Shaping an antibody against a DUF1801 protein

The starting design is an antibody Fv that meets a DUF1801 domain-containing protein from a Chloroflexota bacterium, mainly through its CDR loops. All structures and outcomes here come from a predictive model rather than measurement, so real binding may differ.

Target sequence: MSDPVGEAVGDLAVELAEAIEGVASSLDPRPSRGSSDGATVWSIGGSPIASLFAASASFRVGPEIGAAARNTPDAAASPLGRDWVAFSPPRLDGHALDRLVAWFGAAYRRAR

Starting design: VH: QVQLQQSGPELEKPGASVKISCKASGYTFTNYYMNWVKQSHGKSLEWIGLIDSRNGAASYNQKFRGKATLTVDKSSSTAYMDLLSLTSEDSAVYFCARDDYDVPLHGYWGSGTPVTVSS VL: DIELTQSPAIMSASPGEKVTMTCSASSSVLNLHWYQQKSGTSPKRWIYDVDELESGVPGRFSGSGSGNSYSLTISSVEAEDDATYYCQQSRFFKITFGSGTKVEIK

Folding the sequences together gives this model.
Amino acid sequence: MSDPVGEAVGDLAVELAEAIEGVASSLDPRPSRGSSDGATVWSIGGSPIASLFAASASFRVGPEIGAAARNTPDAAASPLGRDWVAFSPPRLDGHALDRLVAWFGAAYRRAR
Amino acid sequence: QVQLQQSGPELEKPGASVKISCKASGYTFTNYYMNWVKQSHGKSLEWIGLIDSRNGAASYNQKFRGKATLTVDKSSSTAYMDLLSLTSEDSAVYFCARDDYDVPLHGYWGSGTPVTVSS
Amino acid sequence: DIELTQSPAIMSASPGEKVTMTCSASSSVLNLHWYQQKSGTSPKRWIYDVDELESGVPGRFSGSGSGNSYSLTISSVEAEDDATYYCQQSRFFKITFGSGTKVEIK
Repeated sequence: MSDPVGEAVGDLAVELAEAIEGVASSLDPRPSRGSSDGATVWSIGGSPIASLFAASASFRVGPEIGAAARNTPDAAASPLGRDWVAFSPPRLDGHALDRLVAWFGAAYRRAR
Repeated sequence: QVQLQQSGPELEKPGASVKISCKASGYTFTNYYMNWVKQSHGKSLEWIGLIDSRNGAASYNQKFRGKATLTVDKSSSTAYMDLLSLTSEDSAVYFCARDDYDVPLHGYWGSGTPVTVSS
Repeated sequence: DIELTQSPAIMSASPGEKVTMTCSASSSVLNLHWYQQKSGTSPKRWIYDVDELESGVPGRFSGSGSGNSYSLTISSVEAEDDATYYCQQSRFFKITFGSGTKVEIK
């Protein structure tokens, strides 16, 4: 009986990356995808709007949405700053996907 | 009130390992990342790494990869740091620290855990 | 990795003097914070987001800067300001502290 939590986090990180990129690919202009210091970063015009480190996502939604979002399941204060919300759901179910889509969209609209 | 209570001083020999604890109280542990910081006597602060308290994902300073391992136990609201293969260069005070973005902006630091590695 | 170099490493000042210390980054940073550490104690965040004072920090403190050059100024030092001051940046999931400026009040 090894470490099922570690395996679930690894698979979940791929699912989260694919979900974020799926949303990004539907947007025009399409957010660019890159890496910085071990994280995947999505940007508009060089301004970062989302990041993913393992199964720990963050979205640059602004301080008002960020403060409100902390009461949402699986959300947290982000180490990236006050204008970011951290999101690390234990699995990517329909509710988690809805939050991911909404926050990425908010971050995208804020940055345009 | 937010408190970060760290385990007591450690005296170890070279080659040993040590596990330092940081028990959080006064807030929801899983709503914040935890950081670890090293300070050798009379020297500057060195960031070791941070950990997502919800899923255990950790990001490390390159200098501490292979030296430090960060873990969390959500059920006890406790963060841990293991230091491996101790040398005299590991003698320092080690702090756990939480950034506070939800309440008037006030960083919370543990009181520190001294580790002494003697020949 | 981003390096933060602080100057001066050590400075002395008499009560009432204005002091300024600097923090230089090896490349542009997204945001910068300052910590105060008194001897034998844990560091405390002092200034956040370049120029925002933490609650309880006296108004004689100020922060400024952008890009890769930042400063902390004390307009009129007091004996209680005897401490070491560190700048700190974060870039995504990596954090760097500066080398520190020790302020000794005579």

Numbering runs sequentially along each chain, not by an antibody scheme. The heavy chain's CDR-H1 lies against the target's Ala77 and Pro79, while CDR-H2 meets Phe53, Ser56, Asp74 and Ser88. In CDR-H3, Tyr101 lies near the target's Arg82 and Asp102 forms a salt bridge with its Arg70. Light-chain Phe92 and Phe93, in CDR-L3, cover a largely nonpolar stretch of the target's strands and its Leu80. Each variant is built on and compared with the incumbent, the best design so far.

1. What comes of serine in place of heavy-chain Asn31 and tryptophan in place of heavy-chain Tyr33? Prediction: the calculation favors this variant, which becomes the incumbent. Position 31 keeps its backbone hydrogen bond to the target's Ala77. The broader ring at 33 still covers the target's Pro79 and now reaches Ser56. That coverage may help, though the two replacements are not tested separately.

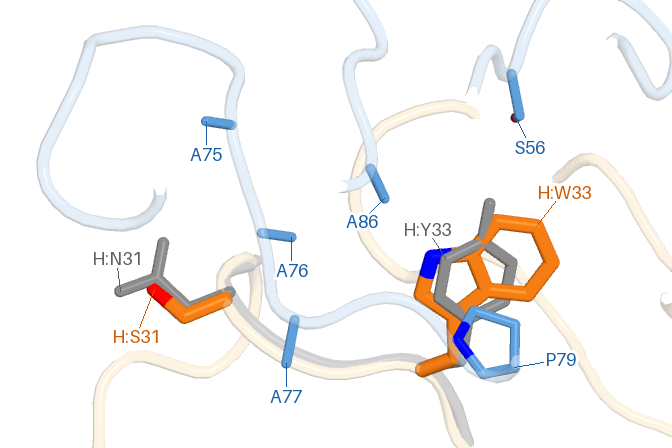
Heavy-chain Ser31 and Trp33 appear near target Ser56, Ala77 and Pro79, with old side chains gray, new ones orange and target residues blue. Dashes in these pictures mark polar contacts in a single prediction; the text goes by what most predictions agree on, which may be fewer bonds.

2. How does tyrosine fare in place of light-chain Phe92? Prediction: it is disfavored. The ring stays against the target's Ser36, Val41 and Leu80 but loses Pro48 and Ser51, while heavy-chain Tyr101 gains Pro79. The added hydroxyl may fit poorly in this fairly nonpolar site.

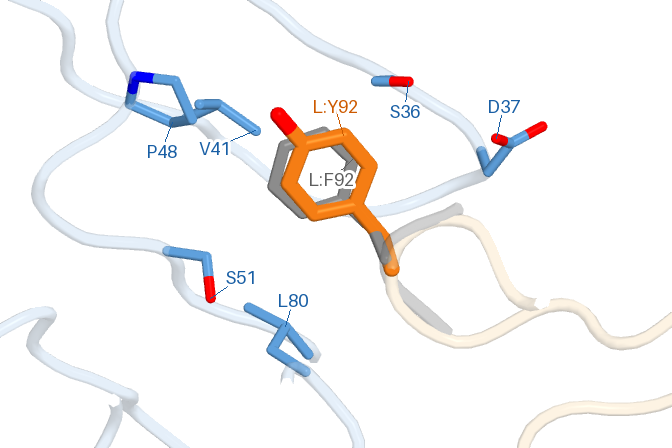
Tyrosine replaces light-chain Phe92 near target Ser36, Val41, Pro48, Ser51 and Leu80.

3. What about asparagine in place of heavy-chain Ser59, in CDR-H2? Prediction: the calculation prefers the incumbent. Both side chains rest against the target's Phe53, so the contacts leave the decline unexplained.

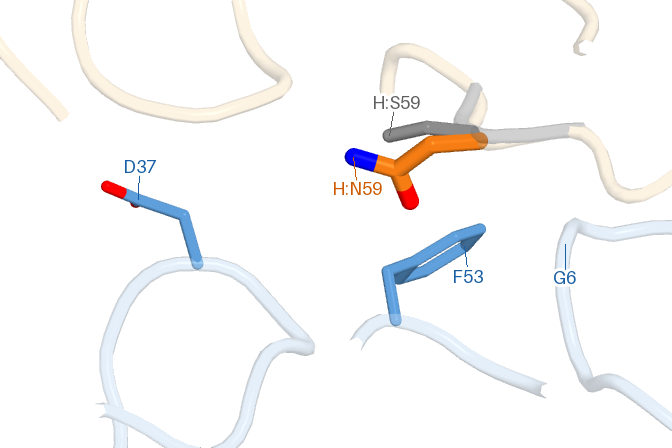
Asparagine replaces heavy-chain Ser59 near target Phe53.

4. What if the heavy chain takes threonine in place of Asp52, phenylalanine in place of Asp99 and tyrosine in place of Val103? Prediction: the variant is strongly disfavored, and the model cannot place it reliably. Asp52 supplies hydrogen bonds to the target's Ser56 and Ser88, while the other two residues make little or no contact. Losing those bonds could matter, as could crowding CDR-H3 with rings.

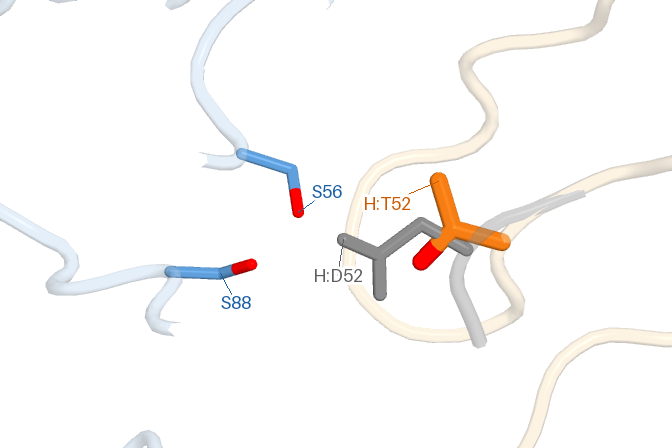
Threonine replaces heavy-chain Asp52 near target Ser56 and Ser88.

5. How does the light chain take tyrosine in place of Phe92 with asparagine in place of Phe93? Prediction: the calculation goes heavily against the pair. Both positions lose the target's Leu80, and Asn93 also gives up Ala39 and Pro79, keeping only Phe53. Despite new contacts elsewhere, the drop exceeds that for Tyr92 alone, suggesting that a small amide covers this surface poorly.

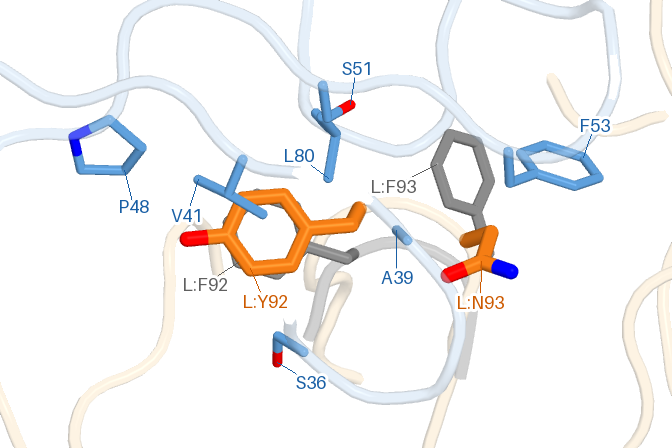
Light-chain Tyr92 and Asn93 are shown with target Ala39, Val41, Phe53 and Leu80.

6. What follows from valine in place of heavy-chain Ala57, phenylalanine in place of heavy-chain Tyr101 and leucine in place of light-chain Phe92? Prediction: the variant is sharply disfavored, with no dependable binding arrangement. In the incumbent, Ala57 touches the target's Phe53, Phe92 fills the site around Val41, and Tyr101 hydrogen-bonds to the backbone of Gly81 and Trp84. Phenylalanine lacks a hydroxyl for such bonds, but any of the replacements could be responsible.

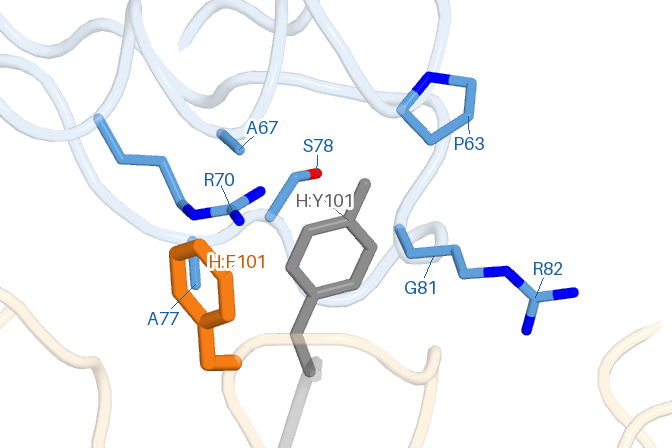
Phenylalanine replaces heavy-chain Tyr101 near target Arg70, Ala77, Gly81 and Arg82, with the variant laid onto the earlier pose.

7. And valine in place of heavy-chain Arg54, serine in place of heavy-chain Asp99 and leucine in place of light-chain Phe93? Prediction: strongly disfavored, with the complex left uncertain. Valine cannot reproduce Arg54's salt bridge to the target's Asp74, and leucine offers less surface than the ring lying over Phe53 and Pro79. Either loss might contribute, while Asp99 only grazes the target.

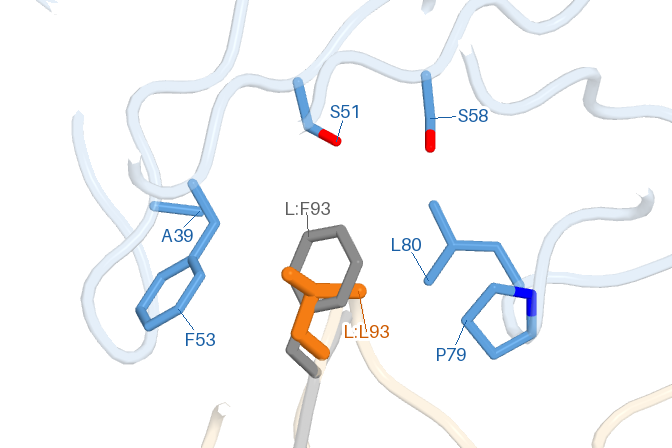
Leucine replaces light-chain Phe93 near target Ala39, Phe53, Pro79 and Leu80.

8. What happens with valine in place of heavy-chain Ser31 and threonine in place of light-chain Phe92? Prediction: the calculation greatly prefers the incumbent and finds no trustworthy placement for the variant. Position 31 bonds to the target's Ala77 through its backbone, which valine retains. Shrinking the ring that spans Val41, Pro48 and Leu80 is therefore the likelier cause, though it is not isolated.

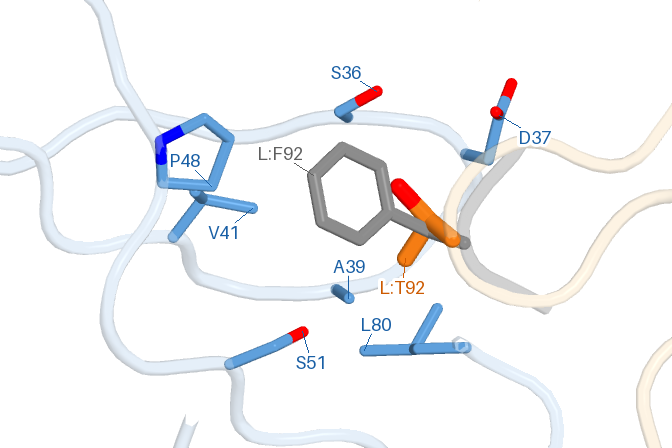
Threonine replaces light-chain Phe92 near target Val41, Pro48 and Leu80.

9. How do leucine in place of heavy-chain Asn55 and tyrosine in place of light-chain Lys94 fare? Prediction: together they are heavily disfavored. Leu55 touches the target's Ala55, Ser56 and Ser88 but loses the hydrogen bond to Ser56. Tyr94 still meets the target's Asp37, without lysine's complementary charge. Both sites may prefer their original polar partners.

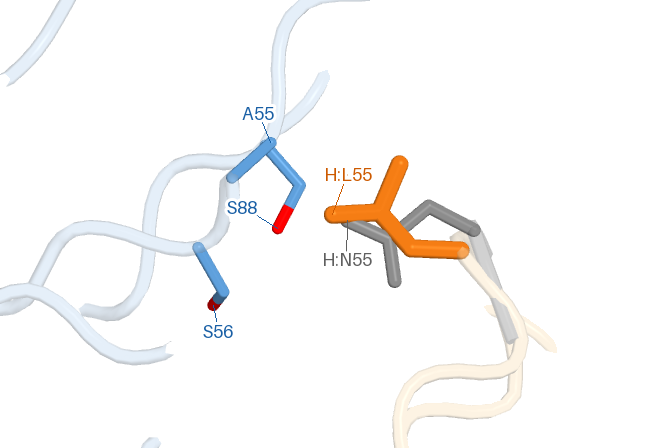
Leucine replaces heavy-chain Asn55 near target Ala55, Ser56 and Ser88.

10. What does glycine do in place of light-chain Arg91, in CDR-L3? Prediction: the calculation favors it, making this the new incumbent. A salt bridge to the target's Asp37 disappears, and glycine merely brushes Leu80, but neighboring light-chain Phe92 now reaches the target's Trp84. Extra room or flexibility may let the loop settle better, outweighing the lost charge pair.

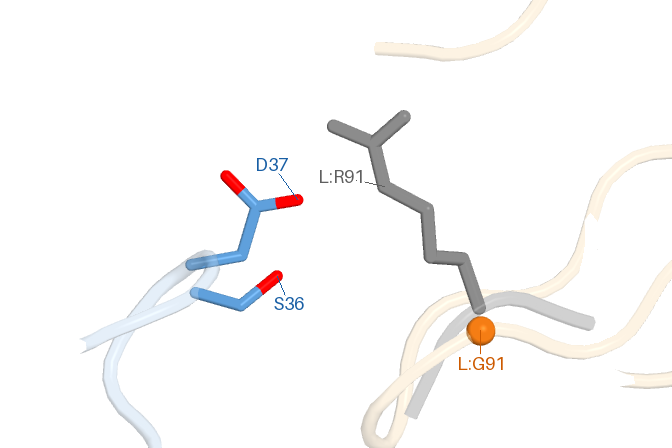
Glycine replaces light-chain Arg91 near target Ser36 and Asp37.

11. What about tyrosine in place of heavy-chain Asp52, alanine in place of heavy-chain Asn55 and threonine in place of light-chain Ser90? Prediction: the variant is markedly disfavored, and its position on the target is unresolved. Ser90 hardly meets the target, whereas Asp52 and Asn55 both hydrogen-bond to its Ser56. Disrupting that polar network is a plausible cause.

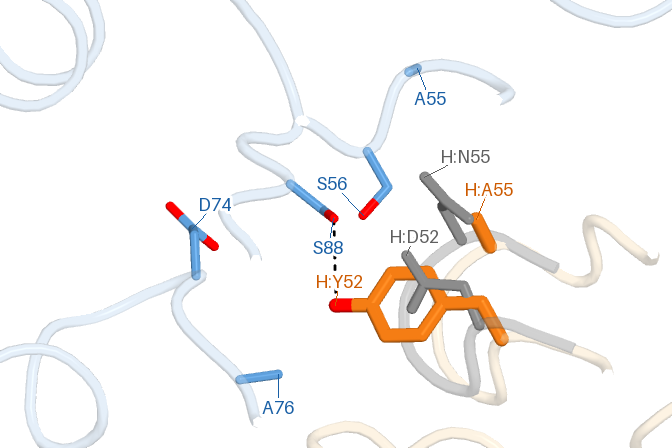
Heavy-chain Tyr52 and Ala55 are shown with target Ala55, Ser56 and Ser88.

12. What if the heavy chain has lysine in place of Ala58, phenylalanine in place of Tyr101 and serine in place of Asp102? Prediction: the calculation disfavors this by a wide margin. Position 58 stays peripheral. Phe101 loses the target's Ala77 and Ser78, including the hydrogen bond that tyrosine makes to Ser78's backbone in this incumbent. Ser102 trades the salt bridge to Arg70 for a hydrogen bond. Both losses may loosen CDR-H3's hold.

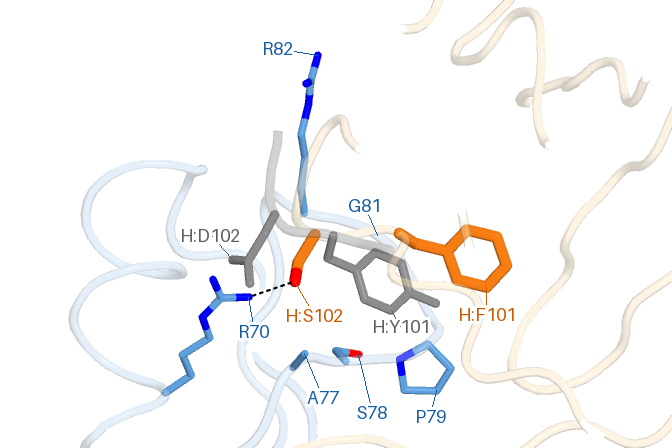
Heavy-chain Phe101 and Ser102 appear near target Arg70, Ser78, Pro79 and Gly81, with the old binder laid onto the new pose.

13. How does the light chain fare with glutamine in place of Asn31, aspartate in place of Glu52 and tyrosine in place of Phe93? Prediction: the variant is favored and takes over as incumbent. Gln31 and Asp52 only skim the target. Tyr93 keeps the old ring's contacts and adds hydrogen bonds to the target's Ser51 and Ser58. Light-chain Tyr48 also engages Arg82, and heavy-chain Tyr101 bonds to Trp84's backbone. The new hydroxyl is an appealing explanation, but credit belongs to the set.

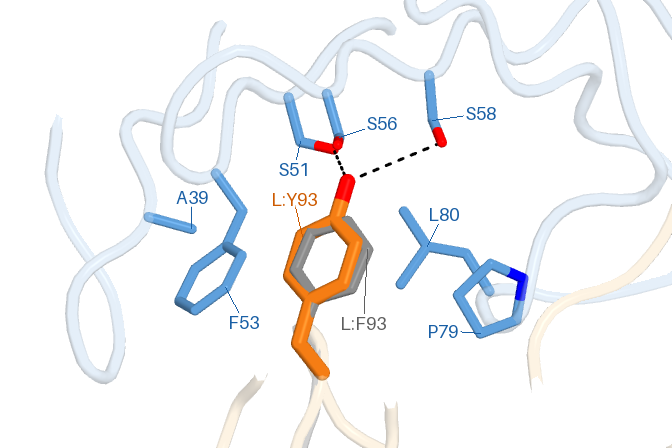
Tyrosine replaces light-chain Phe93 near target Ser51, Phe53, Ser58, Pro79 and Leu80.

14. What comes of phenylalanine in place of heavy-chain Trp33, leucine in place of light-chain Gln31 and isoleucine in place of light-chain Gly91? Prediction: the combination is strongly disfavored. The antibody sits differently, with position 33 leaving the target's Ser56 and Pro79 for Arg70, Ala77, Gly81 and Arg82. Leu31 meets Leu80, and Ile91 meets Asp37. A smaller ring at 33 or renewed bulk at 91 might unsettle the earlier fit.

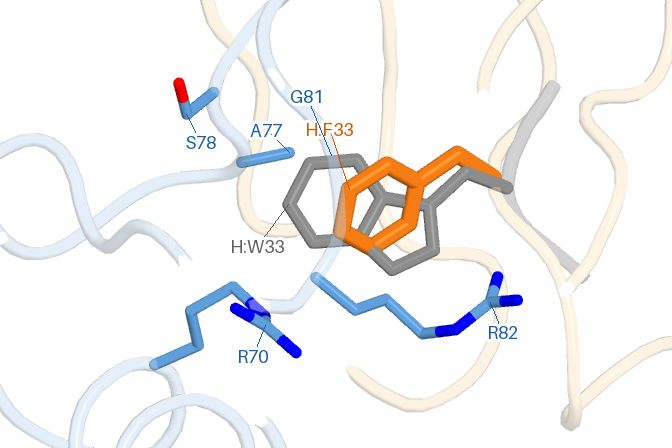
Phenylalanine replaces heavy-chain Trp33 near target Arg70, Ala77, Gly81 and Arg82, with the old binder laid onto the new pose.

15. How about threonine in place of heavy-chain Tyr101? Prediction: this single replacement is heavily disfavored. Threonine keeps the target's Arg82 but loses Arg70, Ala77 and the bond to Trp84's backbone. The antibody shifts, and CDR-H1 exchanges several established contacts for new ones. Tyrosine's long aromatic side chain appears to anchor the arrangement.

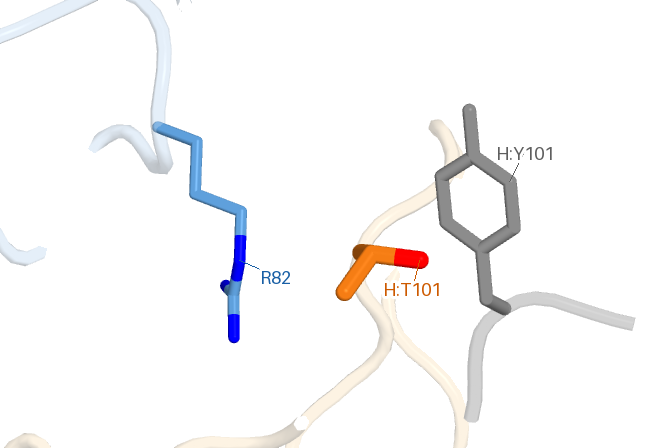
Threonine replaces heavy-chain Tyr101 near target Arg82, with the old binder laid onto the new pose.

16. What does valine do in place of light-chain Tyr93? Prediction: the calculation disfavors it. Valine touches the target's Asp37 and Phe53, but gives up Ala39, Pro79, Leu80 and the bonds to Ser51 and Ser58. Light-chain Phe92 and heavy-chain Tyr101 also lose Trp84, although light-chain Gln31 gains a bond to Leu80's backbone. Nonpolar character without a ring's reach seems insufficient here.

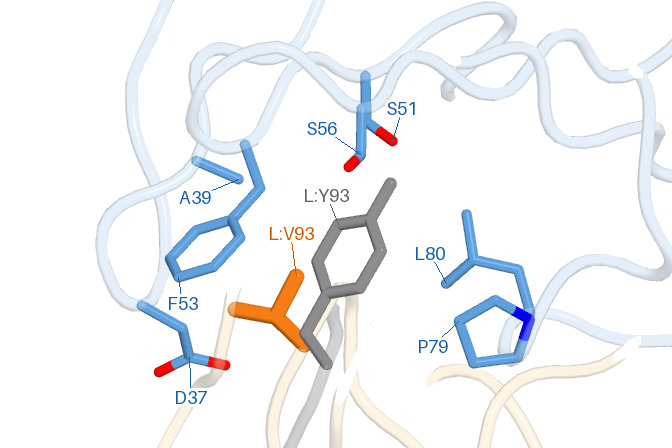
Valine replaces light-chain Tyr93 near target Asp37, Ser51, Phe53, Pro79 and Leu80.

17. What happens with tyrosine in place of heavy-chain Thr30, in CDR-H1? Prediction: the calculation is essentially indifferent, and the incumbent stays. Threonine grazes the target's Ala75 and Ala76, and tyrosine only Ala76, so the ring apparently finds little to engage.

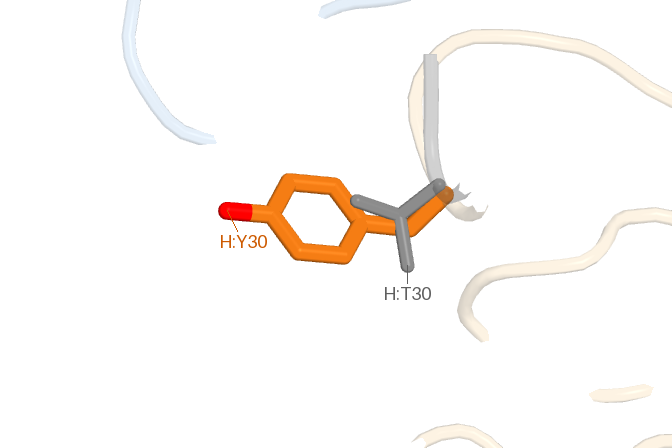
Tyrosine replaces heavy-chain Thr30, with no target residue close enough to draw.

The best design is variant 13, which carries heavy-chain Ser31 and Trp33 with light-chain Gln31, Asp52, Gly91 and Tyr93. The calculation strongly favors it over the start and is confident about its interface.

Final design: VH: QVQLQQSGPELEKPGASVKISCKASGYTFTSYWMNWVKQSHGKSLEWIGLIDSRNGAASYNQKFRGKATLTVDKSSSTAYMDLLSLTSEDSAVYFCARDDYDVPLHGYWGSGTPVTVSS VL: DIELTQSPAIMSASPGEKVTMTCSASSSVLQLHWYQQKSGTSPKRWIYDVDDLESGVPGRFSGSGSGNSYSLTISSVEAEDDATYYCQQSGFYKITFGSGTKVEIK

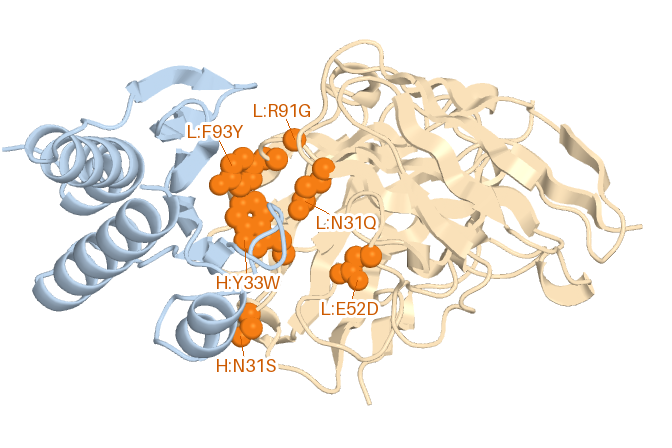
The final complex shows the target in pale blue, the binder in pale orange and side chains that differ from the start as orange spheres.

For this target, the predictions favor aromatic side chains matched to their surroundings. Light-chain 92 suits phenylalanine, against the target's Val41, Pro48 and Leu80. Light-chain 93 suits tyrosine, whose ring covers Phe53 and Pro79 while its hydroxyl can reach Ser51 and Ser58. Heavy-chain Tyr101 spans Arg70, Ala77 and Arg82, and heavy-chain Trp33 covers Ser56 and Pro79. At light-chain 91, glycine is preferred to arginine despite the lost salt bridge.

The favored designs also keep heavy-chain Asp52 and Asn55 bonded to the target's Ser56, heavy-chain Arg54 paired with Asp74, heavy-chain Asp102 paired with Arg70, and light-chain Lys94 beside Asp37, though these are tested only in combinations. The predictions discourage shrinking the aromatic anchors, adding a hydroxyl at light-chain 92 or putting asparagine at heavy-chain 59, and they show no gain from a ring at peripheral heavy-chain 30.